Biochemist: The starting design is an antibody Fv against thioredoxin.

The target sequence: MEQIKELTDEKLANITQNGRVVVEFSADWCPDCRFLEPFMPAIEQDFADAKFYNVDRDESIDIAKKLNIMGIPSFVVYQDGQEIGRLVNKDRKTKKEVEDFLRSLD

The starting design: VH: QVQLPESGPRLVKPSETLSLTCSVSGESITSGIKLWTWIRQHPGKGLEWIGNIDKYGDTKYSPSLKTRLTISIDTSKNQFYLRLNSATAADTAVYYCAREQAIKIRGRKRLLGMDVWGQGTTVTVSS VL: DIVMTQSPLSLPVTPGEPASISCRSSQSLLSLKGINMLDWYLQKPGQSPQLLIYLASRRFSGVPDRFSGSGSGTYFTLKISRVEAEDVGVYYCMQSVEYPFTFGQGTKVEIK

How does it sit?

Structural biologist: All structures and outcomes here are model predictions, untested by experiment. Numbering is sequential along each chain; I call binder residues heavy or light, and the rest are the target's.

Heavy Ile33, Leu35, Ala102 and Leu111 surround target Trp29, while light Tyr99 and Phe101 rest against target Pro31. Salt bridges flank this hydrophobic patch, including heavy Asp54 and Asp58 to target Arg57, heavy Lys60 to target Asp32, and light Glu98 to target Arg92.

Biochemist: Does light p.Ser31Gly + p.Tyr99Arg weaken or strengthen the association?

Structural biologist: It is predicted to weaken it greatly, so the starting design stays. Light Ser31 grazes target Arg34, and light Tyr99 covers target Pro31 and Asp32. The mutant cannot be placed reliably. Losing a ring against proline may hurt, but glycine could also loosen its loop.

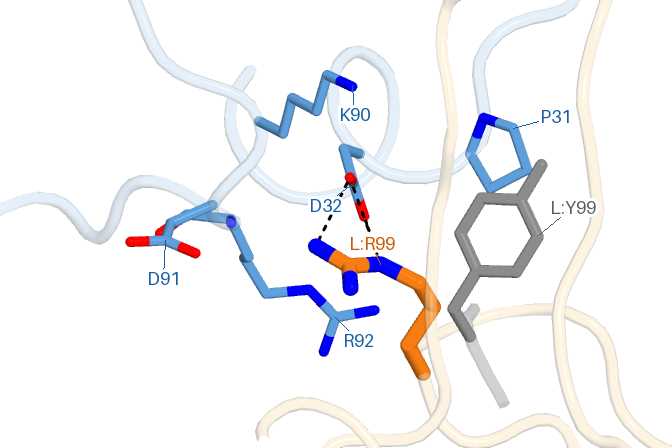
Light p.Tyr99Arg near target Pro31 and Asp32, with the old side chain gray, the new one orange and target residues blue. In every panel, a dashed line is a polar contact in that particular model; the text counts only contacts that most of the models share.

Biochemist: Does heavy p.Asp58Phe + p.Arg108Asn undermine what the starting design does well?

Structural biologist: Yes, severely in the prediction, and it is dropped. Heavy Asp58 pairs with target Arg57 and hydrogen-bonds to the Gly71 backbone; heavy Arg108 pairs with target Asp28. Neutral replacements cannot form those salt bridges, perhaps explaining why no dependable binding arrangement emerges.

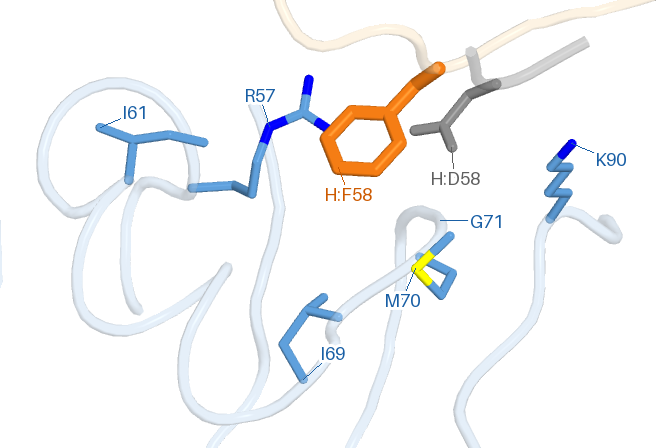
Heavy p.Asp58Phe near target Arg57 and Gly71.

Biochemist: Is light p.Ser31Thr + p.Val97Phe likely to make the binder stickier?

Structural biologist: Yes, it is predicted to be stickier and becomes the best design so far. Light Thr31, with its extra methyl, settles against target Arg34. Light Val97 only skims target Pro31, whereas the phenylalanine hydrogen-bonds through its backbone to Arg34. Heavy Asp58 loses its bond to target Gly71, but heavy Arg110 no longer sits near the like-charged target Arg34. Either substitution could supply the gain.

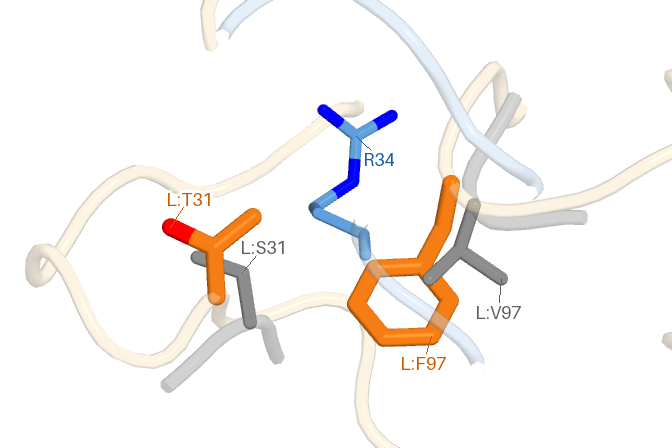
Light p.Ser31Thr + p.Val97Phe around target Arg34.

Biochemist: Could heavy p.Leu111Phe boost affinity?

Structural biologist: No, predicted binding falls sharply, so leucine stays. It lies against target Trp29, and the mutant has no trustworthy placement. A larger, rigid ring probably does not fit there.

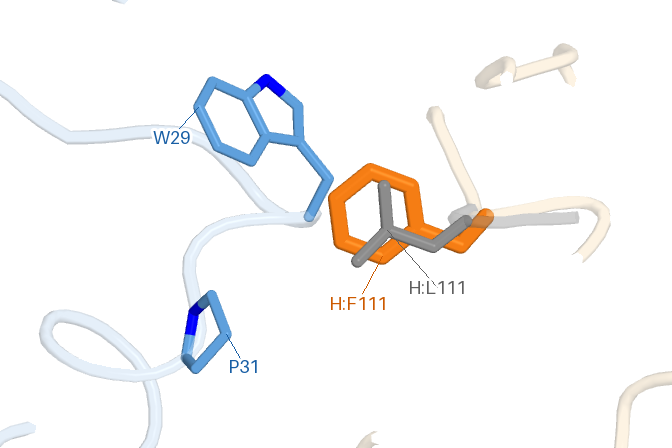
Heavy p.Leu111Phe beside target Trp29 and Pro31.

Biochemist: Does heavy p.Asp54Tyr weaken or strengthen the association?

Structural biologist: It strengthens the modelled association and is carried forward. By now the aspartate hardly reaches target Arg57. Tyrosine lies against target Trp29 and Asp58 and hydrogen-bonds to the latter, although heavy Ala102 eases off target Trp29. A ring tipped with a hydroxyl seems suited to this partly aromatic, partly acidic surface.

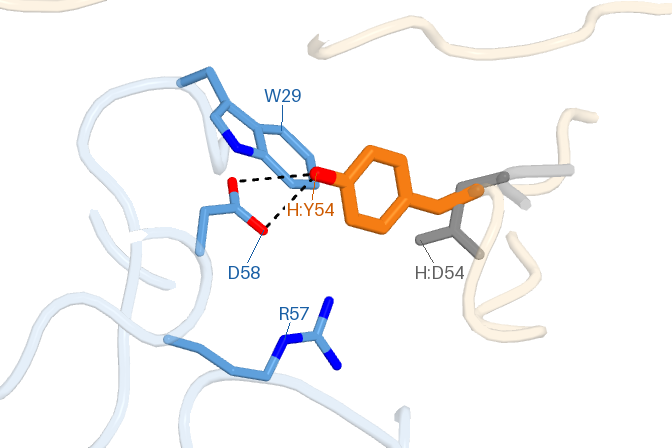
Heavy p.Asp54Tyr with target Trp29, Arg57 and Asp58.

Biochemist: Does heavy p.Tyr54Phe + p.Lys109Leu undermine the best design so far?

Structural biologist: Yes, it is predicted to, and neither is kept. Heavy Phe54 touches target Trp29 and Arg57 but cannot hydrogen-bond to target Asp58. Heavy Leu109 meets target Trp29, which lysine only brushes. The missing hydroxyl is a plausible cause, though not isolated.

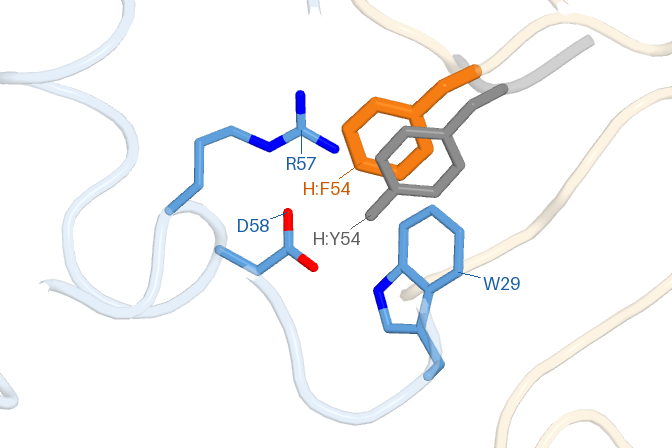
Heavy p.Tyr54Phe with target Trp29, Arg57 and Asp58.

Biochemist: Is heavy p.Lys109Tyr + light p.Leu32Ile + light p.Met37Ile likely to be stickier?

Structural biologist: Yes, the prediction is stickier, and all three are kept. Heavy Tyr109 replaces glancing contacts with a broad ring against target Asp28 and Trp29. Light Ile32 preserves the contact with target Pro38, while light Ile37 and Phe97 close in on target Arg34. The added packing may outweigh two backbone hydrogen bonds lost elsewhere.

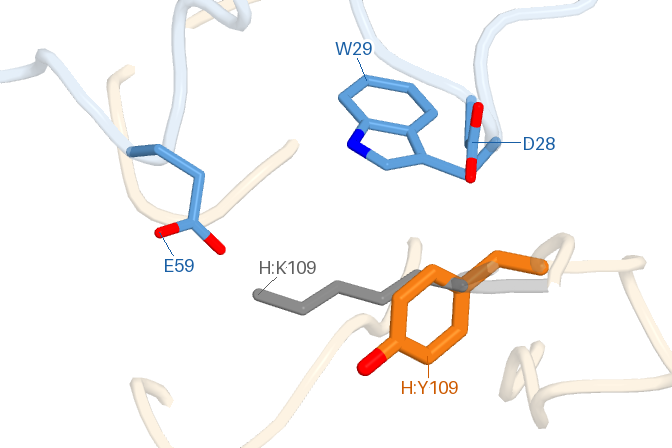
Heavy p.Lys109Tyr near target Asp28, Trp29 and Glu59.

Biochemist: Could heavy p.Tyr109Leu + light p.Tyr99Trp boost binding?

Structural biologist: No, it is expected to reduce binding, so both tyrosines stay. Heavy Leu109 reaches target Asp28 but loses Trp29. Light Trp99 still covers target Pro31, yet light Phe97 stops packing against target Arg34. Either loss could matter.

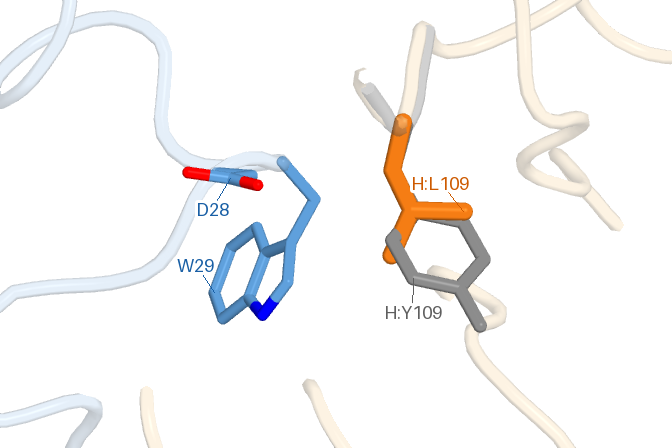
Heavy p.Tyr109Leu beside target Asp28 and Trp29.

Biochemist: Does heavy p.Arg110Val + light p.Lys33Arg weaken or strengthen the association?

Structural biologist: It strengthens it in the prediction, becoming the best design so far. Light Lys33 has by now lost steady contact, and arginine restores the salt bridge to target Glu37, perhaps through its longer reach. Heavy Arg110 only grazes target Asp28, and valine has no lasting partner, though removing that charge may contribute.

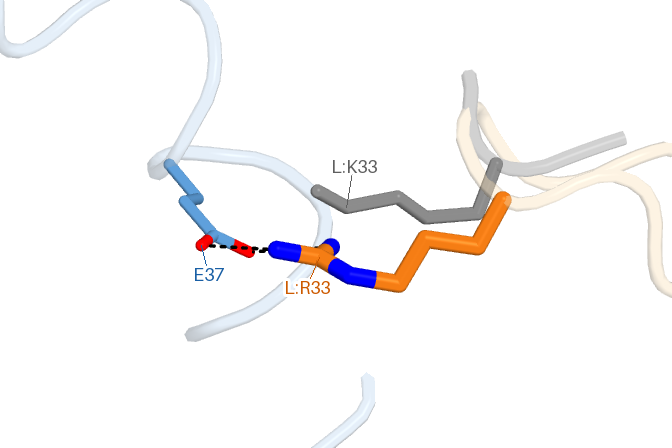
Light p.Lys33Arg near target Glu37.

Biochemist: Does heavy p.Ala102Tyr undermine that design?

Structural biologist: Yes, computed binding declines, so alanine stays. Tyrosine presses against target Trp29 and hydrogen-bonds to its backbone, where alanine makes little contact. But heavy Leu111 and light Phe101 leave target Pro31, and light Arg33 loses its salt bridge. The bulk appears to buy local contacts at the expense of others.

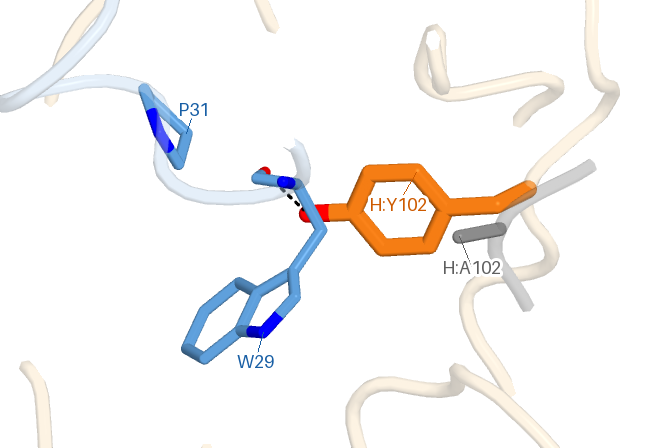
Heavy p.Ala102Tyr with target Trp29 and Pro31.

Biochemist: Is light p.Tyr99Val likely to make it stickier?

Structural biologist: No, it is predicted to be less sticky and is set aside. Valine seems too short to replace the ring against target Pro31. Packing also disappears between heavy Tyr109 and target Asp28, and between light Phe97 and target Arg34.

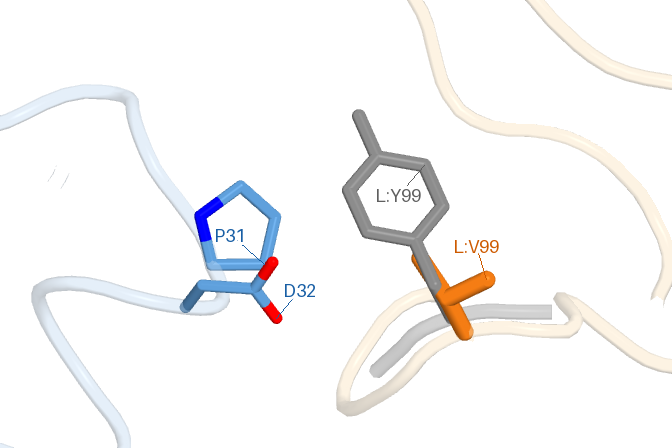
Light p.Tyr99Val near target Pro31 and Asp32.

Biochemist: Could heavy p.Tyr54Phe + light p.Glu98Asp boost affinity?

Structural biologist: No, predicted affinity drops steeply, and both are discarded. Heavy Phe54 shifts from target Trp29 and Asp58 to Arg57 and Ile61, without the hydrogen bond. Light Asp98 keeps the bridge to target Arg92, but heavy Arg108 loses one to target Glu37. The absent hydroxyl and shorter acid may together shift the fit.

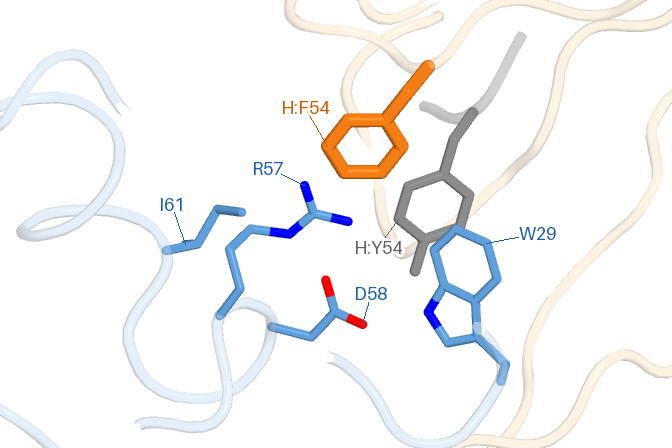
Heavy p.Tyr54Phe among target Trp29, Arg57, Asp58 and Ile61.

Biochemist: Does heavy p.Tyr56Phe + light p.Ile32Val weaken or strengthen the association?

Structural biologist: It weakens the modelled association and is not kept. Heavy Tyr56 rests on target Asp58 and Ile61; phenylalanine instead spreads over target Arg57, Ile61, Ala64, Lys65 and Ile69. Meanwhile, the smaller light Val32 loses target Pro38, and heavy Leu111 loses target Pro31. Wider contact at one spot apparently fails to compensate.

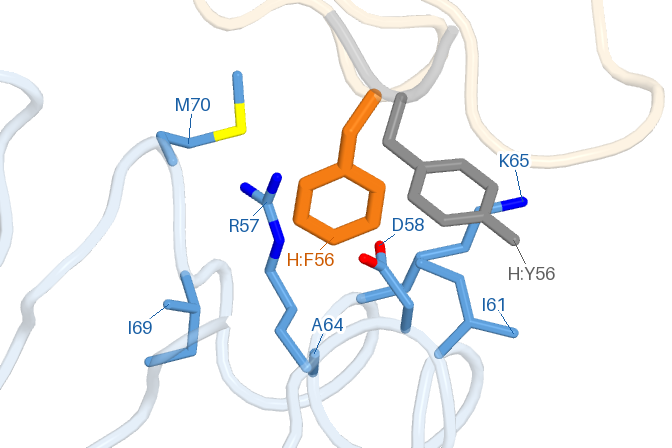
Heavy p.Tyr56Phe near target Arg57, Asp58, Ile61 and Lys65.

Biochemist: Does heavy p.Leu35Tyr + p.Tyr109His undermine the best design so far?

Structural biologist: Yes, badly in the prediction, so that design stands. Heavy Tyr35 still meets target Trp29. Heavy His109 retains target Asp28 and Trp29 and adds hydrogen bonds to Asp28. These contacts do not explain the decline.

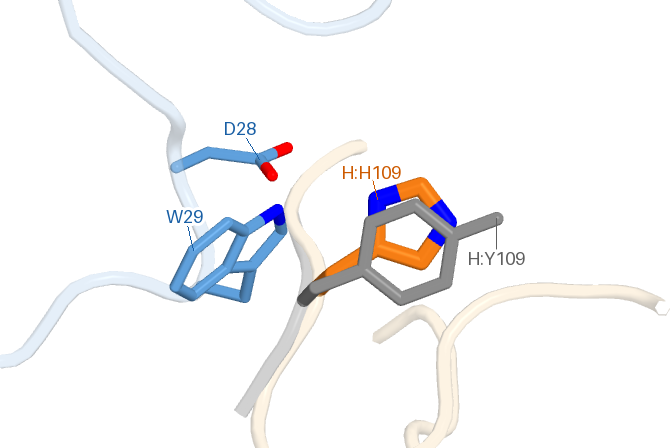
Heavy p.Tyr109His beside target Asp28 and Trp29.

Biochemist: Is heavy p.Ile33Asn + p.Tyr54Trp + p.Tyr109Leu likely to be stickier?

Structural biologist: No, it is predicted to be far less sticky, and none is kept. Heavy Ile33 lies against target Trp29, but polar asparagine finds no steady partner. Heavy Trp54 keeps target Trp29 and the hydrogen bond to target Asp58, while heavy Leu109 still touches target Asp28 and Trp29. Thinner hydrophobic cover may contribute, but the three effects cannot be separated.

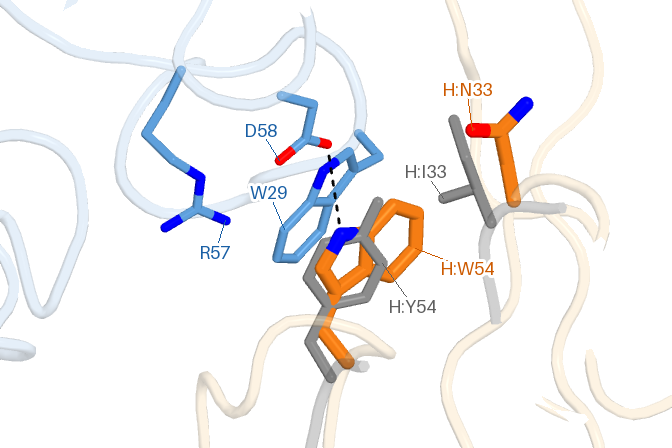
Heavy p.Ile33Asn + p.Tyr54Trp with target Trp29, Arg57 and Asp58.

Biochemist: Which design is best overall?

Structural biologist: The one carrying heavy p.Asp54Tyr + p.Lys109Tyr + p.Arg110Val and light p.Ser31Thr + p.Leu32Ile + p.Lys33Arg + p.Met37Ile + p.Val97Phe. It is predicted to be far better than the start, with a confidently modelled interface.

Its sequence: VH: QVQLPESGPRLVKPSETLSLTCSVSGESITSGIKLWTWIRQHPGKGLEWIGNIYKYGDTKYSPSLKTRLTISIDTSKNQFYLRLNSATAADTAVYYCAREQAIKIRGRYVLLGMDVWGQGTTVTVSS VL: DIVMTQSPLSLPVTPGEPASISCRSSQSLLTIRGINILDWYLQKPGQSPQLLIYLASRRFSGVPDRFSGSGSGTYFTLKISRVEAEDVGVYYCMQSFEYPFTFGQGTKVEIK

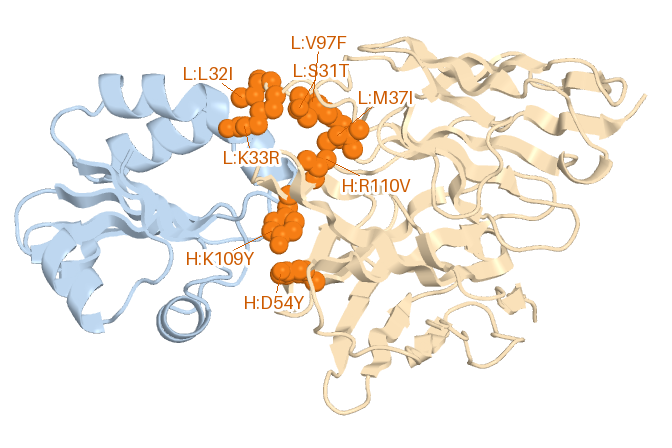
The final complex, with the target pale blue, the binder pale orange and side chains differing from the start as orange spheres.

Biochemist: What does this target want from a binder?

Structural biologist: The predictions favor aliphatic heavy Ile33 and Leu35 and aromatic heavy Tyr54 and Tyr109 around target Trp29, with a hydrogen-bond donor at heavy 54 for target Asp58. Target Pro31 suits heavy Leu111 and the rings of light Tyr99 and Phe101. Light Thr31 and Phe97 against target Arg34, and light Ile32 against target Pro38, are favored within the combinations tried.

Around that core, they favor complementary charges: heavy Asp58 for target Arg57, heavy Lys60 for target Asp32, light Arg33 and heavy Arg108 for target Glu37, and light Glu98 for target Arg92.

They discourage aromatic bulk at heavy 102 or 111 and shrinking light Tyr99 to valine. Removing the hydroxyl of heavy Tyr54 or replacing heavy Tyr109 also looks unfavorable, though each appears only alongside other substitutions.